Scientist: The target is the Exosporium leader peptide from Bacillales.

Target sequence: MAVMMDAITTGIFQVPANNSGGQNDVINILLENPSSKKLTAYLLIEYSTIIDYGVNSPVTPLDPFKITVDAHSTRIHGLSAAFPGSLTDSLYRFLFWGDIDLQEDEEKLSVTILAGTYSTPPSPSPSPKLSFGDASVLFRHENFVKARIQKKEKSEALQCNSITVLKI

Starting minibinder: LISYSFEIVGGELIIDYINGKKTRKVIEIDLDLSDEEIEEKLKNASAAEIVKRIKEAVKNKDVDGIQYLIIRLISKLQ

The predicted pose of the binder on its target:
């Protein structure tokens, strides 16, 4: 039997241009934990490549992420095109579940989604910087809506993947 | 399309990521390694240089630099 779970979602969106009319290169997903205990959210990113008018484009899900945020802390999850590349060739949808829902309270995670652009400093050192502005806020928590997602596996759909670990 | 998060725990940088449709992967970096040890563990000179730069960025608390270098490392190791 398929099991459905409640989630919150951005809905479908396209990454806008930056404040200067150029492209945004990175999306930062900011999670804040206002509570006194460690909280966990699960993130599913879906994308659909933009193709010519009149052609249906299939949705491609990524494997879900488990994101743990310490008490009274924040955490960042990033999304970037492979270099070189752009985020503007696709439509996106983010879905969250776990210790996160539509109600913002002191016991749940809150989420903000920003778009940003790499800026290359005049010197090759230090590294390029991300640049974010107010016009780059894509979603605040109150912009999310309810969604339902299907577990792909029985009890193990969200955790039991073959994870390759590279130790350096 | 690179999706990732990272955290620093107990002297390690832990990077949890997906590149394209591939399954999740994890990179664990011991931030206490010397530059020489990094070079020995990573036979790829370009990857070793990126890891050395990550070590310096973490030391300097350069969060924006860390994000950039993580994306570069993921791209190099593909």
């Amino acid at each position: 039997m398929a099991v459905m779970m409640d989630a919150i979602t951005t809905g479908i969106f396209q990454v806008p241009a930056n404040n200067s009319g150029g492209q945004n290169d990175v999306i930062n997903i900011l999670l804040e934990n206002p509570s006194s205990k460690k909280l966990t959210a699960y993130l599913l990113i879906e994308y659909s490549t933009i193709i010519d008018y009149g052609v249906n484009s299939p949705v491609t899900p990524l494997d879900p992420f488990k994101i743990t945020v310490d008490a009274h802390s924040t955490r960042i999850h990033g999304l970037s095109a492979a270099f070189p590349g752009s985020l503007t060739d696709s439509l996106y949808r983010f879905l969250f579940w776990g210790d996160i829902d539509l109600q913002e309270d002191e016991e749940k995670l809150s989420v903000t989604i920003l778009a940003g652009t790499y800026s290359t400093p005049p010197s090759p050192s230090p590294s390029p910087k991300l640049s974010f502005g107010d016009a780059s806020v894509l979603f605040r928590h109150e912009n999310f809506v309810k969604a339902r997602i299907q577990k792909k596996e029985k009890s193990e759909a969200l955790q039991c993947n073959s994870i390759t670990v590279l130790k350096i | 399309l690179i999706s990732y998060s990272f955290e620093i725990v107990g002297g390690e940088l832990i990077i949890d990521y997906i590149n394209g449709k591939k399954t999740r992967k994890v990179i664990e970096i011991d931030l206490d390694l010397s530059d020489e040890e990094i070079e020995e563990k990573l036979k790829n000179a370009s990857a070793a240089e990126i890891v050395k730069r990550i070590k310096e960025a973490v030391k300097n608390k350069d969060v924006d630099g860390i994000q950039y270098l993580i994306i570069r490392l993921i791209s190099k190791l593909q």

Colleague: Every structure and binding outcome here comes from computer prediction, not measurement.

Scientist: What is your verdict on the binder swaps Ser5Asn/Ile18Val?

Colleague: Neutral; predicted binding is flat. Ser5 rests against the target's His77, while asparagine's longer amide adds hydrogen bonds to it and to Arg75. On the binder's second strand, Val18 keeps the target's Leu62 and Phe65 but loses Asp63. Gains and losses may cancel, and the starting design stays.

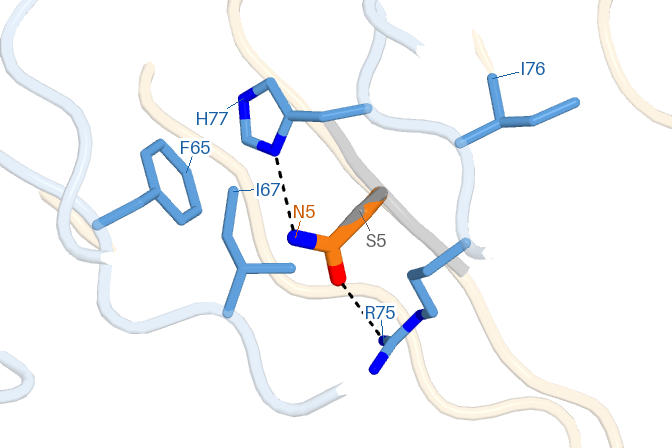
Ser5Asn near target Arg75 and His77, with the old side chain gray, the new one orange and target residues blue. Dashes in these pictures mark polar contacts in a single prediction; the discussion ignores those that don't recur across predictions.

Scientist: Might Ser5Phe/Asp30Ala bind more poorly?

Colleague: Yes, far poorer binding is expected. No reliable complex emerges, so the new contacts are unknown. A ring may crowd the site beside the target's His77. Asp30 bonds to the target's Ile168 through its backbone, which alanine could also do, but neither swap is tested alone.

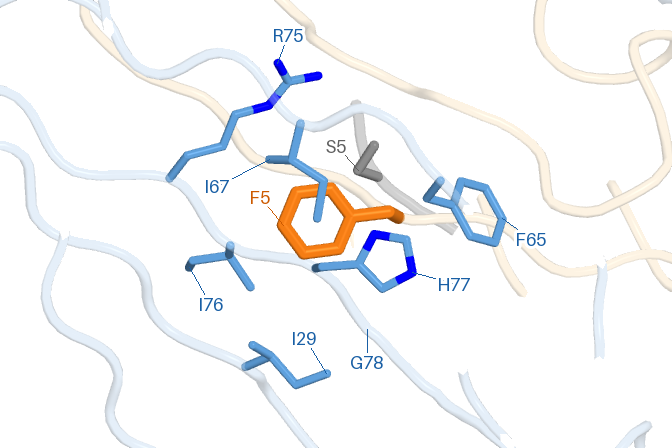
Ser5Phe laid onto the earlier design's pose, near target Phe65, Arg75 and His77.

Scientist: Does Ser5Pro/Glu28Tyr improve affinity?

Colleague: No, predicted affinity drops sharply, and the binder's placement is uncertain. Proline lacks a backbone NH and could disrupt the first strand, which pairs with the target. Tyrosine removes an acidic third-strand side chain lying against the target's Val165 and Lys167. Either could be responsible.

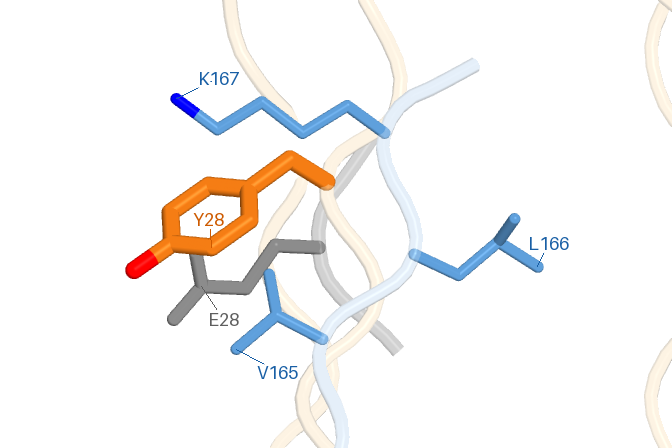
Glu28Tyr beside target Val165, Leu166 and Lys167.

Scientist: Does Tyr4Phe/Asp16Glu compromise binding relative to the starting design?

Colleague: No, it is a predicted improvement and becomes the current lead. Phe4 keeps tyrosine's backbone hydrogen bonds to the target's His77 and Gly78, so the hydroxyl seems dispensable. Glu16, like aspartate, lies against the target's Phe65. Binder Arg24 gains backbone pairing with target Thr164, while binder Glu7 loses its salt bridge to Arg75. These small shifts don't clearly explain the gain.

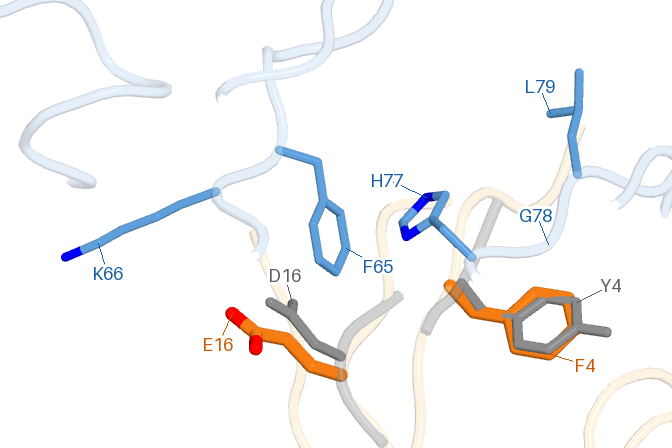
Tyr4Phe/Asp16Glu with target Phe65, His77 and Gly78.

Scientist: How would you judge Glu7Asp/Asp64Met?

Colleague: Neutral; computed binding is level, so the current lead stays. Either acid at position 7 only grazes the target's Arg75. On the binder's third helix, Met64 still meets the target's Leu130 but gives up aspartate's hydrogen bond to that backbone and its contact with Lys129. Nonpolar contact may make up the difference.

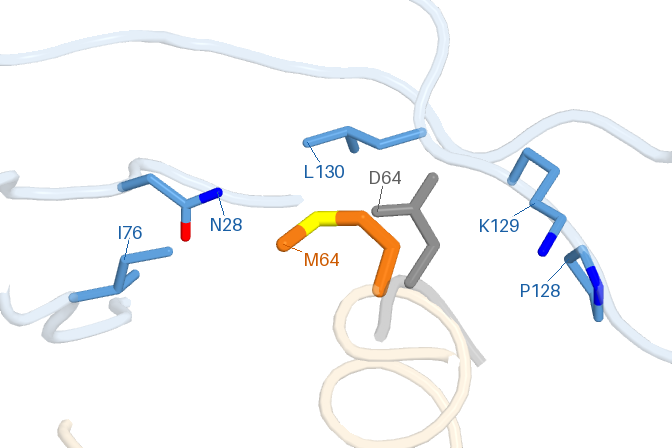
Asp64Met near target Lys129 and Leu130.

Scientist: Would you expect Tyr17Lys/Leu77Ala to bind more weakly?

Colleague: Yes, much weaker binding is expected. Position 17 only brushes the target's Phe65 before and after, and Ala77 loses leucine's faint contact with the target's Leu166. Binder Val26 also leaves target Val165. That seems too little to explain it; the original side chains may support the binder's own fold.

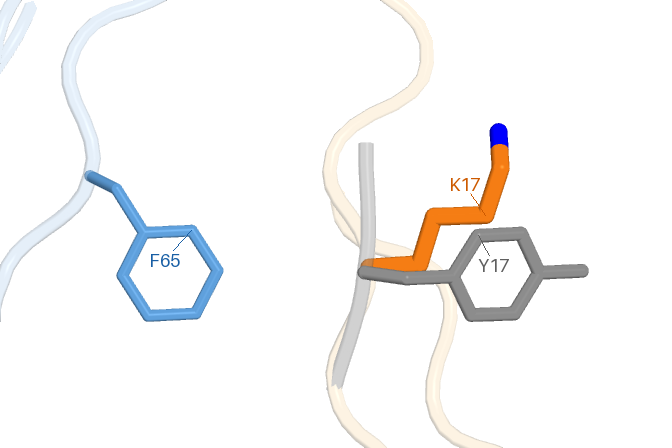
Tyr17Lys beside target Phe65.

Scientist: Can you tell me whether Ser5Asn/Gly65Tyr raises affinity?

Colleague: Yes, predicted affinity improves, and this mutant is now the current lead. Asn5 hydrogen-bonds to the target's Arg75 as well as His77, and binder Glu7 regains its salt bridge. On the third helix, Gly65 hardly reaches the target's Pro128, whereas tyrosine lies against both Ser127 and Pro128. Aromatic rings suit proline's surface, so that plausibly helps, though the credit can't be divided.

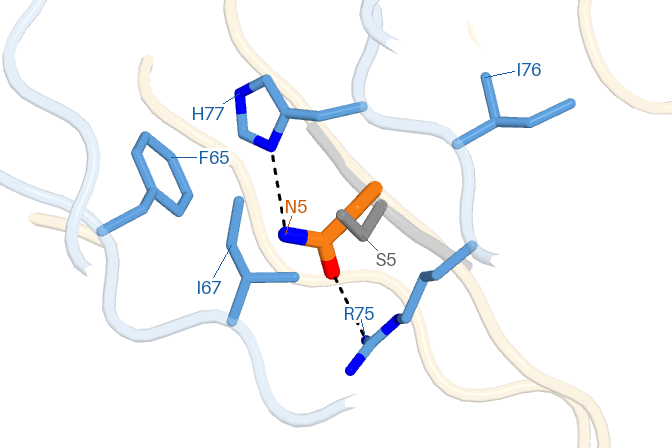
Ser5Asn with target Phe65, Arg75 and His77.

Scientist: Does Leu1Val/Ile18Met cost any binding against the current lead?

Colleague: Yes, modelled binding suffers. Leu1 nestles among the target's Tyr47, Leu79 and Tyr92, and the shorter valine misses Tyr92. Met18 keeps isoleucine's partners, Leu62, Asp63 and Phe65. Poorer filling of the hydrophobic patch is the visible suspect, though methionine's flexibility could also cost something.

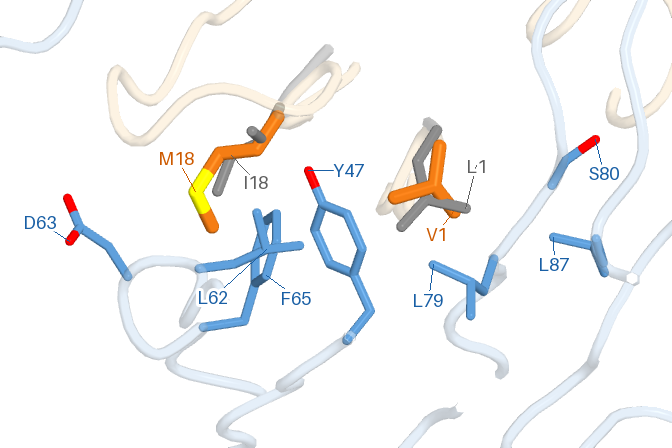
Leu1Val/Ile18Met with target Tyr47, Leu62, Phe65 and Leu79.

Scientist: What verdict does Tyr17Val/Tyr65Val get?

Colleague: Unfavourable; predicted binding goes down. Val17, like tyrosine, only skims the target's Phe65. Binder Val65 keeps the target's Pro128 but loses Ser127, and the salt bridge to Arg75 goes, although binder Glu28 gains one to Lys167. Less coverage of the target loop may matter, as may lost bulk at position 17.

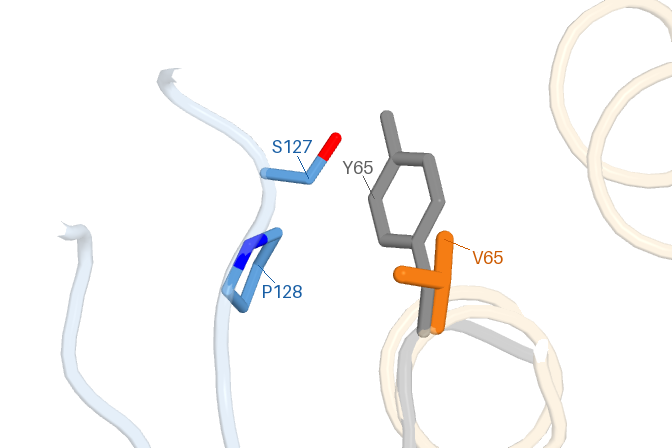
Tyr65Val beside target Ser127 and Pro128.

Scientist: Might Glu16Trp/Arg24Lys be a poorer binder?

Colleague: Yes, it is expected to be far poorer, with no dependable bound arrangement. In the current lead, both residues touch the target's Phe65, and Arg24 hydrogen-bonds to the backbone of Pro64. Tryptophan may be too bulky there, and lysine offers fewer hydrogen-bond donors than arginine.

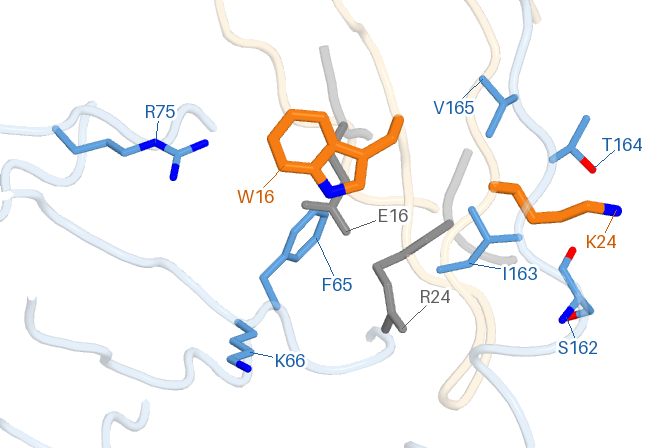
Glu16Trp/Arg24Lys laid onto the earlier design's pose, near target Phe65, Ile163 and Thr164.

Scientist: Is affinity any higher with Ile18Val/Lys22Gly?

Colleague: Yes, computed affinity rises, making this the current lead. Val18 again keeps the target's Leu62 and Phe65 while releasing Asp63. Lys22 has no lasting target contact, and glycine just grazes Asp63. Several contacts elsewhere vanish, so contacts don't explain the gain. Glycine may ease the turn into the third strand, but that is an inference.

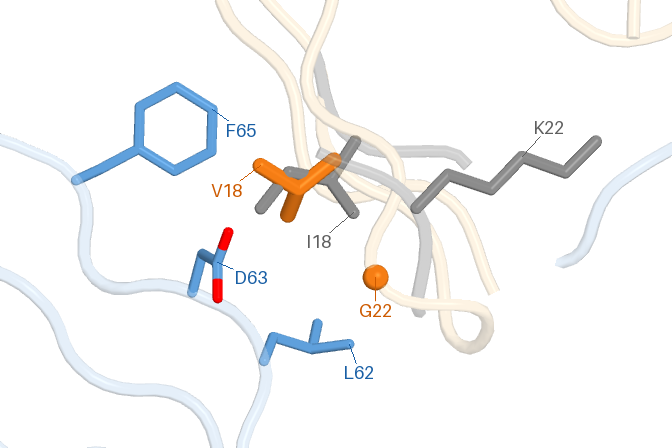
Ile18Val/Lys22Gly near target Leu62, Asp63 and Phe65.

Scientist: Does Val26Ile/Leu69Tyr compromise binding?

Colleague: Yes, it is predicted to. Ile26 preserves valine's backbone pairing with the target's Thr164 and Leu166 and adds contact with Ile163. Neither residue at position 69 steadily meets the target, but binder Asp62 loses its salt bridge to target Lys129. Tyrosine might disturb the third helix, though the cause is unclear.

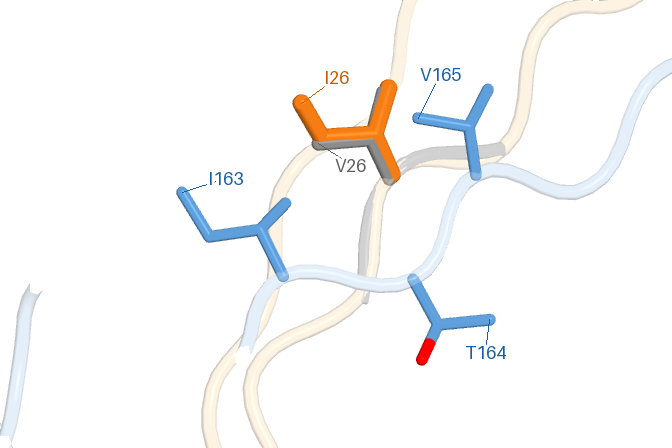
Val26Ile beside target Ile163, Thr164 and Val165.

Scientist: How do you rate Arg24Lys/Leu33Tyr?

Colleague: Unfavourable; modelled binding falls. Lys24 keeps the target's Pro64 and Ile163 and gains Asp63 and Phe65, but loses backbone pairing with Thr164. Tyr33, in a loop, meets the target's Ile168 more fully than leucine does. Both mutants containing Lys24 fall behind, which hints that arginine suits this position, without isolating it.

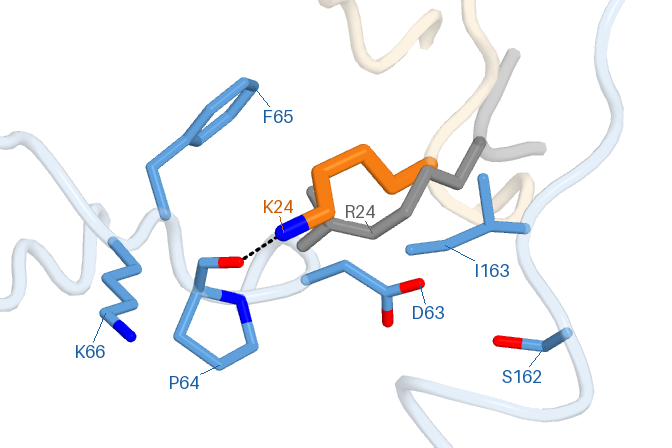
Arg24Lys near target Asp63, Pro64, Phe65 and Ile163.

Scientist: Should we expect weaker binding from Tyr65Leu/Gln67His?

Colleague: Yes, weaker binding is expected. Leu65, like valine earlier, reaches the target's Pro128 but not Ser127. Gln67 hydrogen-bonds to the target's Asn28 and Tyr118, while the more rigid histidine keeps only Tyr118. The salt bridges to Arg75 and Lys129 also disappear, and these losses probably add up.

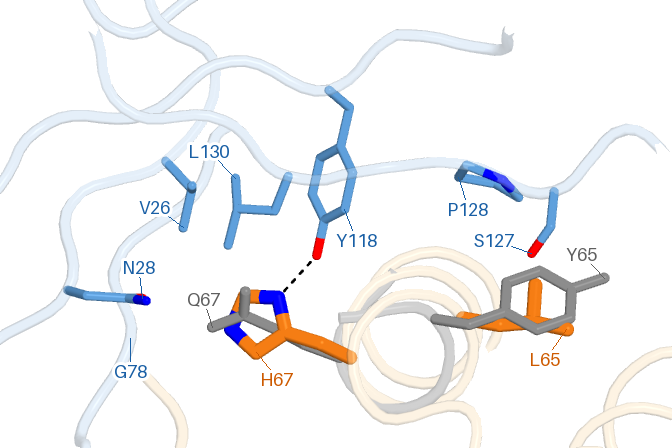
Tyr65Leu/Gln67His with target Asn28, Tyr118, Ser127 and Pro128.

Scientist: Does affinity improve with Tyr68Ile/Leu77Met?

Colleague: No, predicted affinity drops. On the third helix, Ile68 still touches the target's Tyr118 and Pro128, but the backbone hydrogen bond with Tyr118 is gone. Met77 makes fuller contact with the target's Leu166. A flat ring may fit position 68 better, or methionine may unsettle the binder's core.

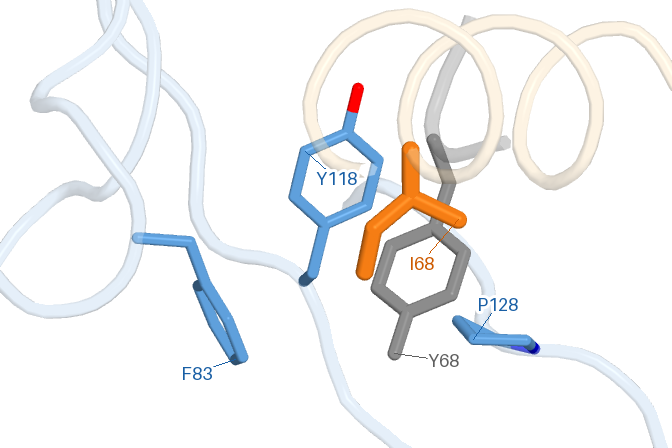
Tyr68Ile near target Phe83, Tyr118 and Pro128.

Scientist: Does Asn5Tyr/Ile29Leu set binding back from the current lead?

Colleague: Yes, severely, by prediction. Tyr5 leans on the target's Arg75 but forfeits asparagine's hydrogen bonds and its contact with His77. Leu29 scarcely reaches the target's Ile168, which isoleucine sits against. As with phenylalanine, a ring at position 5 seems ill suited, though leucine may share the blame.

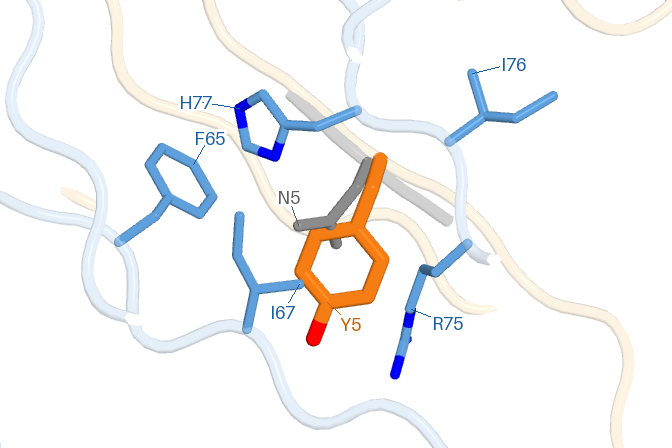
Asn5Tyr with target Phe65, Arg75 and His77.

Scientist: And your verdict on Asn5Gly/Tyr65Phe?

Colleague: Unfavourable; computed binding declines. Gly5 has no side chain to hydrogen-bond with the target's Arg75 and His77, and binder Glu7 loses its salt bridge. The binder's new Phe65 keeps tyrosine's contacts with Ser127 and Pro128, so glycine is the likelier cause, although the missing hydroxyl could contribute.

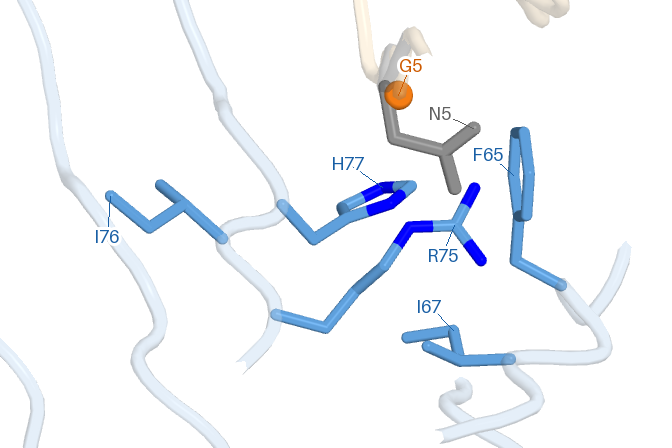
Asn5Gly near target Phe65, Arg75 and His77.

Scientist: Which design comes out best overall?

Colleague: The one carrying Tyr4Phe/Ser5Asn/Asp16Glu/Ile18Val/Lys22Gly/Gly65Tyr. It is predicted to bind far better than the start, with a confidently modelled interface.

Its sequence is: LISFNFEIVGGELIIEYVNGKGTRKVIEIDLDLSDEEIEEKLKNASAAEIVKRIKEAVKNKDVDYIQYLIIRLISKLQ

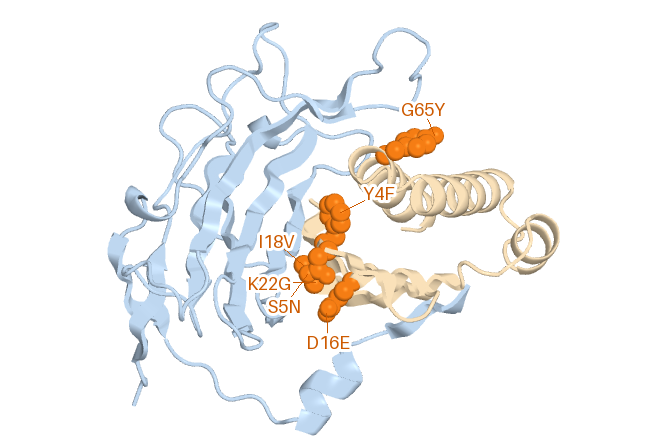
The whole final complex, with the target pale blue, the binder pale orange and side chains that differ from the start as orange spheres.

Scientist: What does this target want from a binder?

Colleague: The predictions favor backbone pairing along two target strands: binder Ile2 and Phe4 with target His77 to Ser80, and binder Arg24, Val26, Glu28 and Asp30 with target Thr164 to Ile168.

The swaps come in pairs, so side-chain preferences are inferred. Position 1 seems to want leucine's reach into the patch of target Tyr47, Leu79 and Tyr92. Position 5 suits a small polar residue, such as asparagine, beside target Arg75 and His77. Glu16 and Val18 cover the target's Phe65, with glycine nearby at 22 and arginine at 24, while Ile29 meets the target's Ile168. On the third helix, the predictions favor tyrosines at 65 and 68 against the target's Pro128, and glutamine at 67 bridging its Asn28 and Tyr118.

They argue against rings, proline or glycine at 5, tryptophan at 16, lysine at 24 and aliphatic replacements for those helix tyrosines. Treat binder Tyr17, Leu69 and Leu77 with care too, since mutants that alter them fare worse even though they hardly meet the target.